# Nanobody design against an I36 family peptidase inhibitor

The target is a peptidase inhibitor of family I36 from Actinomycetes, possibly a single domain of the protein. The site consists mostly of strands, with adjoining loops, and mixes aromatic, aliphatic and charged side chains.

Target sequence: MGESGNIVAGSCTYRQANDDPHLSSGDASVHGFWLYIAGTCPSKANVDVYLQAFWCDPFGCGWVTVDSGSGDYAPGSGSGTRANARINCSSSTEVGWRGVTDVDLPGIADPPGMYYGTPKDLPCSP

Starting nanobody: QVQLVESGGGLVQVGGSLRLSCVVSGSLFNRYSTGWYRQAPGKRREMVADIFVFGTKKYAGSVKGRFTISRDNAKKTSYLQMNNVKPEDTGVYYCRLISDRKYWGQGTQVTVSS

Folding the sequences together gives this model.
Amino acid sequence: MGESGNIVAGSCTYRQANDDPHLSSGDASVHGFWLYIAGTCPSKANVDVYLQAFWCDPFGCGWVTVDSGSGDYAPGSGSGTRANARINCSSSTEVGWRGVTDVDLPGIADPPGMYYGTPKDLPCSP
Amino acid sequence: QVQLVESGGGLVQVGGSLRLSCVVSGSLFNRYSTGWYRQAPGKRREMVADIFVFGTKKYAGSVKGRFTISRDNAKKTSYLQMNNVKPEDTGVYYCRLISDRKYWGQGTQVTVSS
Repeated sequence: MGESGNIVAGSCTYRQANDDPHLSSGDASVHGFWLYIAGTCPSKANVDVYLQAFWCDPFGCGWVTVDSGSGDYAPGSGSGTRANARINCSSSTEVGWRGVTDVDLPGIADPPGMYYGTPKDLPCSP
Repeated sequence: QVQLVESGGGLVQVGGSLRLSCVVSGSLFNRYSTGWYRQAPGKRREMVADIFVFGTKKYAGSVKGRFTISRDNAKKTSYLQMNNVKPEDTGVYYCRLISDRKYWGQGTQVTVSS
């Protein structure tokens, strides 16, 4: 699991976070969420998570978004408070994966920026 | 810089069909998952359909079975085929990249008349 530093939006201090990319039932999977730190925060925030694979083709290499998940969630890292993105593995070839989390607080202009998770190699090719 | 240009909007009768196109500039289209969103007057912009680079497609419940998203990598274009349109499909349709970058097109108006 990884998380951003403290983010301040109005009277709310929070963090954006995701778990490590991982294998789950033949899929590459990642969860995004947000954490309450201090102040007055909304009870739910919109959480987007992007599952990205490091992909190479004849034109070069880069991070591509292979799936995304979205929802309105209470803060926390537990089941039911996390957005999920996942994709079936076509093969067991080692590929680099990362999660990217973007949290939007309703009715509050939040600072720009997303949390970029530490890449992990998984034996899963999309 | 990546640019997105929507086209194909217009007036369509209830029950009719329309195809929207989104041309994405740049040499790396194959790395961009794309989505279609819409905004009706007085409403927030909502997701309509997503297509991911490895083939996953997702649809809003209100359009599933009526709309089809597709892509043509050679033409660097994402398409939204709208069939059996309803009055509630009226709005401005936007193309975007589904990524950690939130690039939007200018929008194209779709108006469903009875």

Nanobody numbering is sequential along the chain. All structures and outcomes here are model predictions, untested by experiment. Each design makes replacements in the reference, the best nanobody so far.

## 1. Phe52 to Glu, Phe54 to Tyr, Lys102 to Arg

This variant of the starting nanobody is predicted to be a far weaker binder. In the reference, CDR2's Phe52 lies along target Val66, Asp67 and Ser68, Phe54 meets target Trp55, Val66 and Pro126, and CDR3's Lys102 pairs with target Asp102. The variant cannot be placed reliably, though a carboxylate beside target Asp67 is a plausible liability.

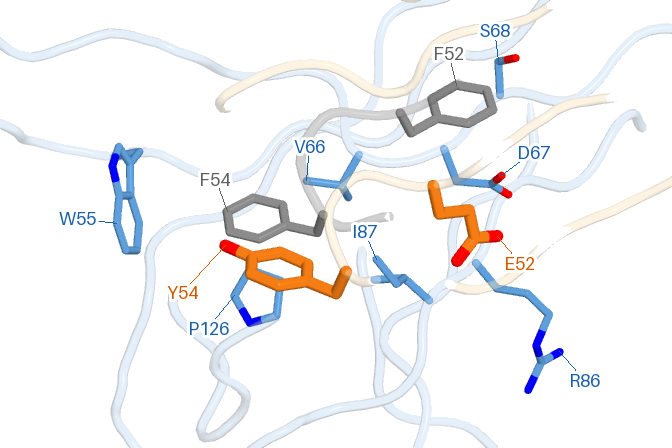
Phe52 to Glu and Phe54 to Tyr near target Trp55, Val66 and Asp67, with old side chains gray, new ones orange and target residues blue. Each close-up shows one of several predicted models, with close polar atoms joined by dashes; a bond that most other predictions lack is treated as absent in the text.

## 2. Ile98 to Thr

This CDR3 replacement weakens modelled binding. Isoleucine rests against target Tyr50 and makes a backbone hydrogen bond to target Thr65, whereas threonine only grazes both. The smaller, more polar side chain probably covers the aromatic ring less well.

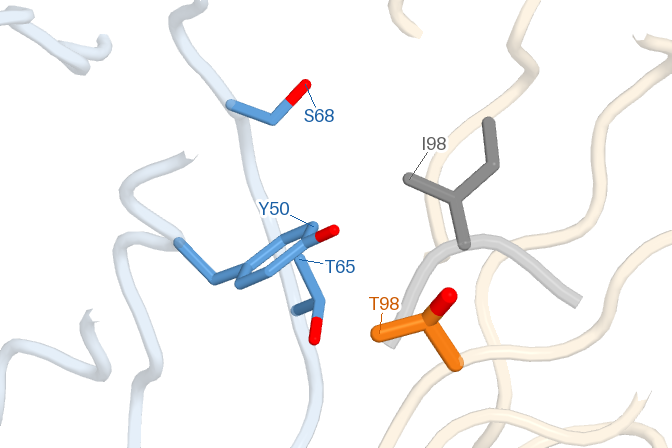
Ile98 to Thr with target Tyr50, Thr65 and Ser68.

## 3. Arg31 to Met

Arg31 to Met, in CDR1, is expected to leave binding about as it is. The salt bridge to target Asp57 goes, but methionine nestles against target Trp55, Cys61 and Val64, and binder Asn30 now hydrogen-bonds to that aspartate. These gains may offset the loss. The reference keeps arginine.

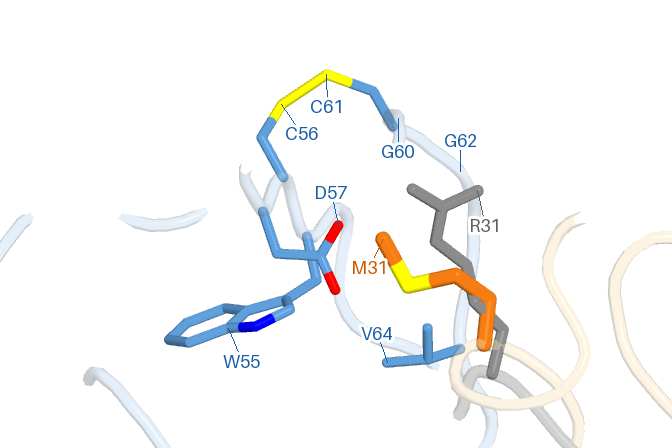
Arg31 to Met with target Trp55, Asp57, Cys61 and Val64.

## 4. Arg96 to Ser, Asp100 to Glu, Lys102 to Tyr

Built from the reference, this CDR3 variant is the weaker binder by prediction. Ser96 loses a marginal contact, and Glu100 gives up aspartate's hydrogen bonds to target Gln52 and Tyr116. Tyr102 trades the salt bridge with target Asp102 for a hydrogen bond to target Tyr50. The individual costs cannot be separated.

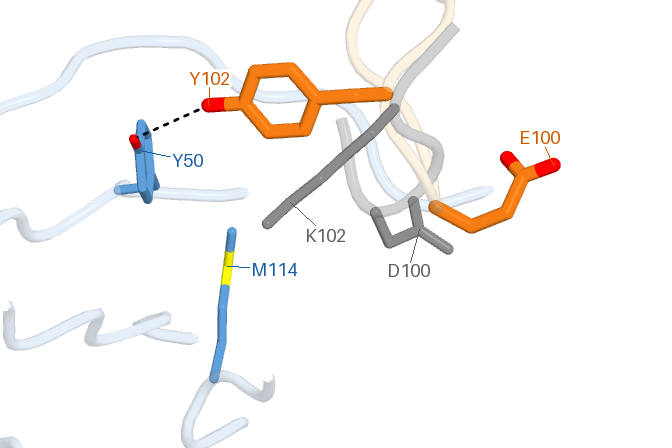
Asp100 to Glu and Lys102 to Tyr near target Tyr50 and Met114, with the old binder overlaid on the new pose.

## 5. Arg101 to Glu

This CDR3 replacement improves predicted binding, and Glu101 enters the reference. Neither side chain touches the target steadily, although neighboring Lys102 gains contact with target Met114. The contacts offer little explanation, so the charge reversal may act indirectly through the loop.

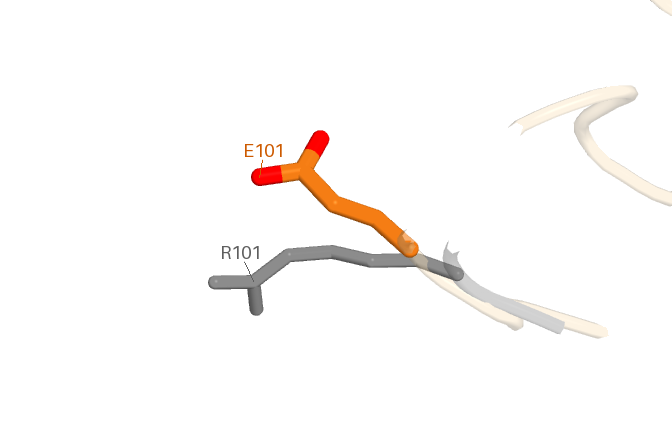
Arg101 to Glu, with no target residue close enough to draw.

## 6. Asp100 to Glu

Alone, Asp100 to Glu is expected to weaken binding. Aspartate hydrogen-bonds to target Gln52 and Tyr116 and sits against target Met114. Glutamate instead leans on target Trp63, with a backbone hydrogen bond to Tyr116. The charge is unchanged, which suggests that the extra length spoils the fit.

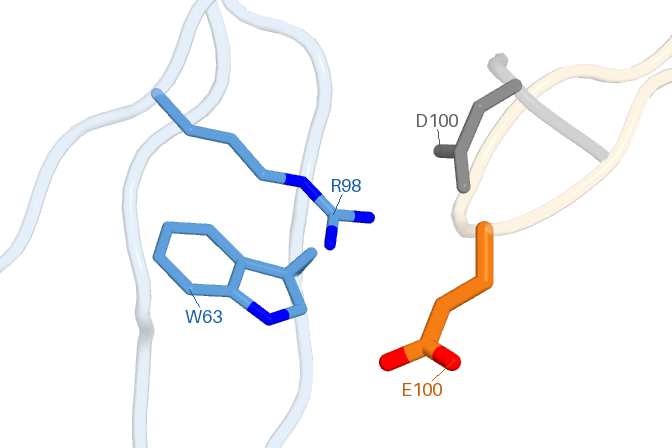
Asp100 to Glu near target Trp63 and Arg98, with the old binder overlaid on the new pose.

## 7. Phe54 to His, Lys58 to Arg, Ile98 to Thr

This design is computed to bind much more weakly than the reference. With no dependable pose, its contacts are unknown. It repeats the unfavorable Thr98, puts a more polar ring at the position facing target Trp55, and alters the CDR2 lysine that pairs with target Asp67.

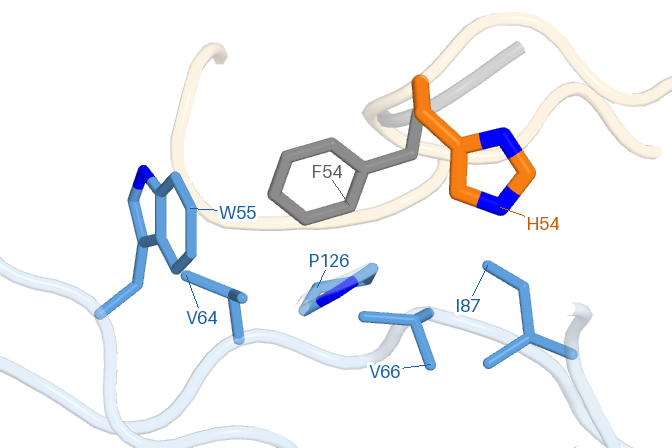
Phe54 to His near target Trp55, Val66 and Pro126, with the variant overlaid on the earlier pose.

## 8. Leu28 to Phe, Ser33 to Asp, Phe52 to Ile

These replacements greatly weaken predicted binding. In the reference, CDR1's Leu28 makes no lasting contact, Ser33 hydrogen-bonds to the backbone of target Thr65, and Phe52 covers the adjoining stretch of strand. The variant's pose is too uncertain to interpret, but added charge and a lost ring could both matter.

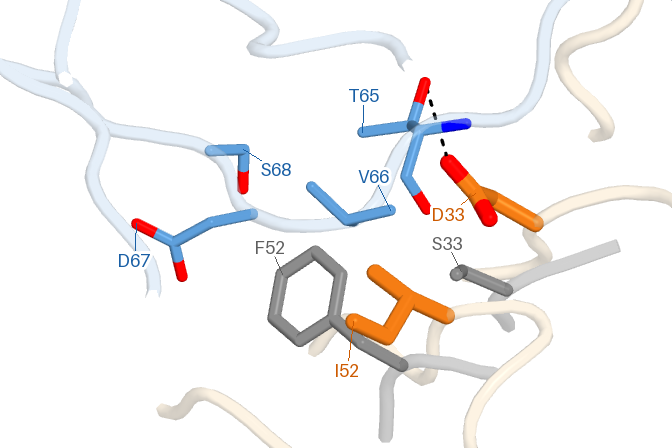
Phe52 to Ile and Ser33 to Asp beside target Thr65 through Ser68.

## 9. Phe52 to Ser, Phe54 to Met, Ser99 to Phe

This combination is expected to weaken binding sharply. It removes both CDR2 rings flanking target Val66 and adds bulk in CDR3, where Ser99 only brushes target Tyr50 and Thr65. No trustworthy pose emerges, so lost packing remains a conjecture.

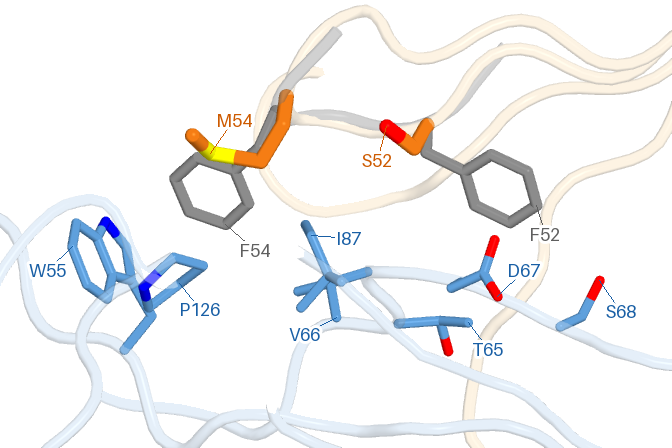
Phe54 to Met and Phe52 to Ser near target Trp55, Val66 and Asp67, with the variant overlaid on the earlier pose.

## 10. Asp100 to Tyr

The Tyr100 variant is modelled as much weaker than the reference. Aspartate's hydrogen bonds give way to a glancing contact with target Tyr116, and binder Ile98 loses its backbone bond to target Thr65. A bulky ring seems to fit poorly here and unsettle the loop.

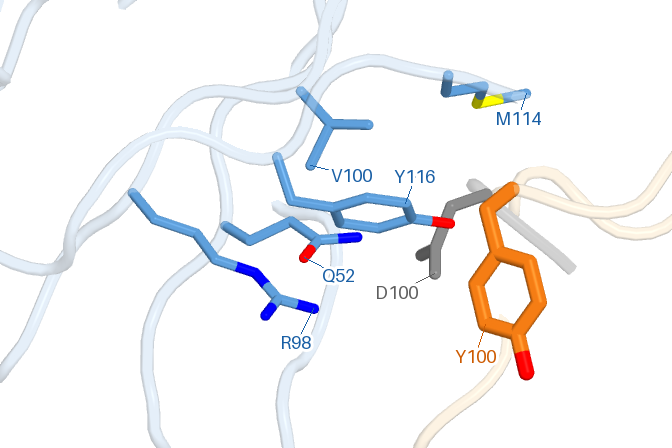
Asp100 to Tyr with target Gln52, Arg98, Met114 and Tyr116.

## 11. Phe54 to Tyr, Ser99 to Met, Asp100 to Asn

Together these replacements cause a large drop in predicted binding. Tyr54 exchanges target Trp55 for Ile87, and Met99 spreads across target Tyr50, Val100, Met114 and Tyr116. Neutral Asn100, however, loses steady contact altogether. The added packing apparently cannot make up for what is lost.

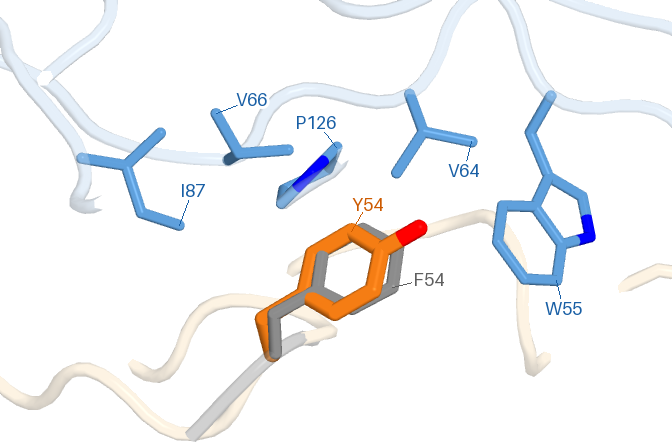
Phe54 to Tyr with target Trp55, Val66, Ile87 and Pro126.

## 12. Thr56 to Lys, Ile98 to Met, Ser99 to Gly

This set is expected to improve binding, and all three replacements join Glu101 in the reference. In CDR2, where threonine scarcely reached the target, Lys56 forms a salt bridge with target Asp67 and a hydrogen bond to the backbone of target Arg86. Flexible Met98 extends the nonpolar contact from target Tyr50 to Val100 and Met114, while Gly99's backbone bonds to target Gln52.

Binder Asp100 loses its earlier hydrogen-bond pattern and now pairs with target Arg98. No single replacement can be credited with the gain.

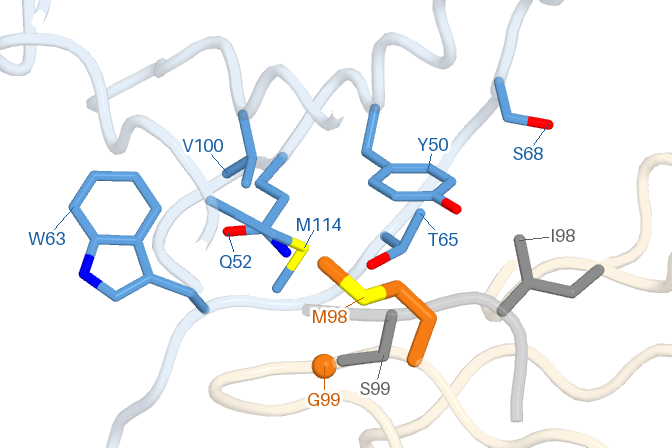
Ile98 to Met and Ser99 to Gly with target Tyr50, Gln52, Val100 and Met114.

## 13. Ser33 to Glu, Lys58 to Gln, Gly99 to Ala

Against the new reference, this variant is predicted to be far weaker. Glu33 still touches target Thr65, and Ala99 keeps the backbone bond to target Gln52. Gln58 reduces the salt bridge with target Asp67 to a hydrogen bond. Such modest contact changes hardly explain the drop, though the added net negative charge may contribute.

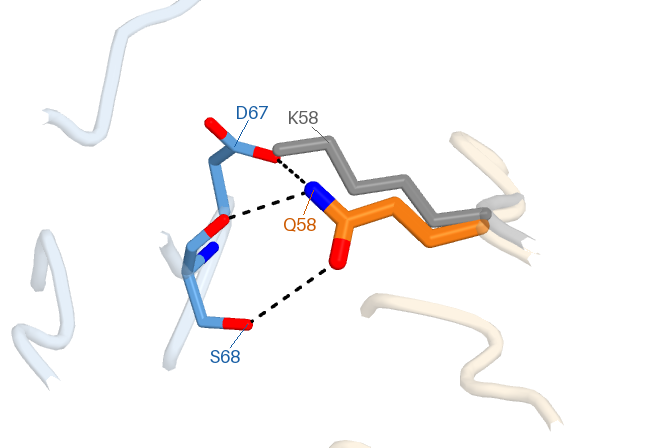
Lys58 to Gln beside target Asp67 and Ser68.

## 14. Phe52 to Gly, Lys56 to Ser, Asp100 to Tyr

These replacements severely weaken modelled binding. Gly52 loses nearly all the packing along target Thr65 to Ser68. Ser56 can hydrogen-bond to target Asp67 but cannot pair with its charge, and Tyr100, already unfavorable alone, forfeits the salt bridge to target Arg98.

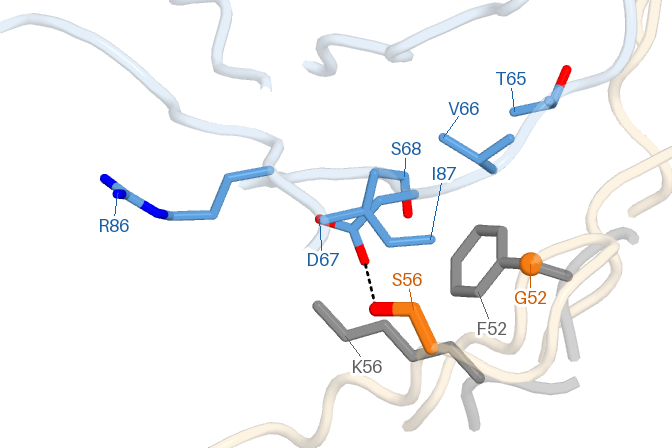
Lys56 to Ser and Phe52 to Gly near target Val66, Asp67 and Arg86.

## 15. Met98 to Phe

Met98 to Phe is expected to leave binding roughly unchanged. The ring keeps methionine's contacts and adds packing against target Gln52 and Thr65, but binder Lys102 loses its hold on target Tyr50. These effects may cancel. Met98 stays.

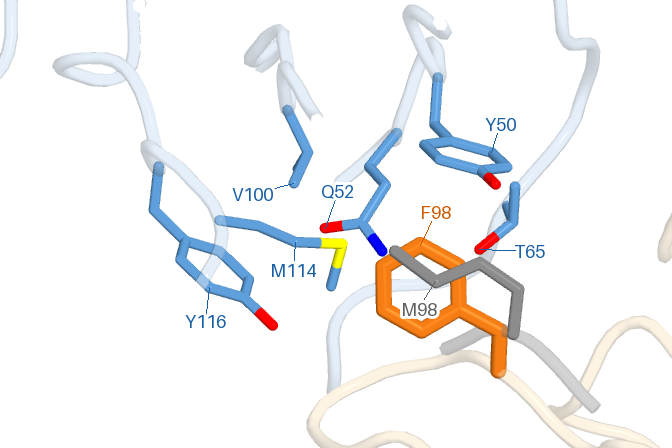
Met98 to Phe with target Tyr50, Gln52, Val100 and Met114.

## 16. Asp50 to Gly, Lys58 to Asp, Arg96 to Val

This variant of the reference is computed to be much the weaker binder. Gly50 in CDR2 and Val96 lose only faint contacts, while Asp58 turns the salt bridge with target Asp67 into a meeting of like charges. Repulsion is a likely contributor, and binder Met98 also loses its backbone bond to target Thr65.

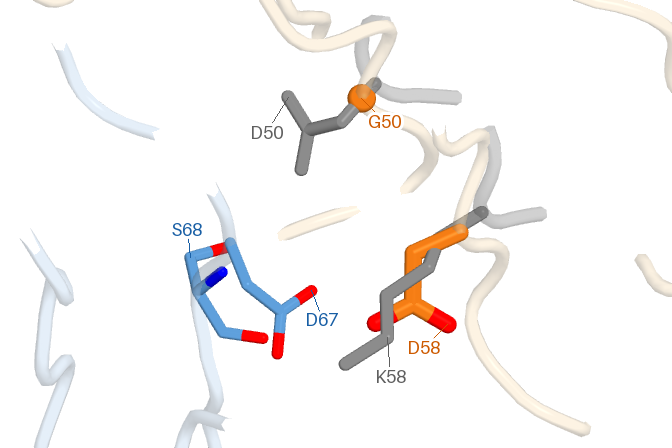
Lys58 to Asp and Asp50 to Gly near target Asp67 and Ser68.

## What the target wants

Design 12 is the best overall, carrying Lys56, Met98, Gly99 and Glu101. Its interface is modelled confidently, and it is predicted to bind far better than the start.

Final nanobody: QVQLVESGGGLVQVGGSLRLSCVVSGSLFNRYSTGWYRQAPGKRREMVADIFVFGKKKYAGSVKGRFTISRDNAKKTSYLQMNNVKPEDTGVYYCRLMGDEKYWGQGTQVTVSS

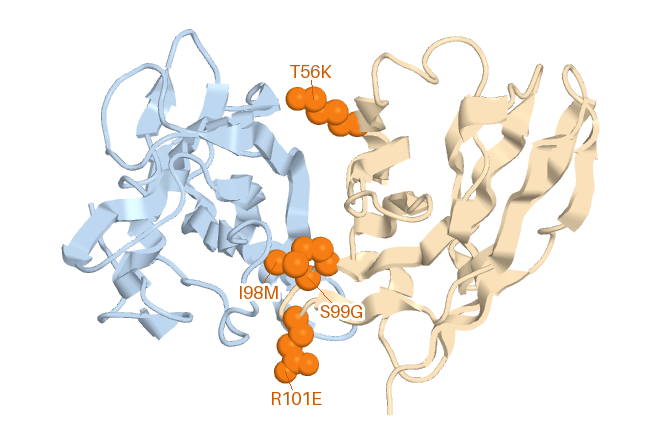
The final complex, with the target pale blue, the binder pale orange and side chains that differ from the start as orange spheres.

The predictions favor a CDR2 with Phe52 and Phe54 covering the strand around target Val66, and Lys56 and Lys58 meeting target Asp67. Every design replacing either phenylalanine or Lys58 fares far worse, though always alongside other replacements. In CDR1, position 31 accepts arginine or methionine against target Cys61 and Val64.

In CDR3, they favor a large hydrophobic residue at 98, methionine or phenylalanine, over target Tyr50, Val100 and Met114. It is followed by a short acidic Asp100 near target Arg98 and Tyr116, an indirectly helpful Glu101, and Lys102 facing target Asp102. They argue against threonine at 98, glutamate or tyrosine at 100 and, more tentatively, acidic residues near target Asp67.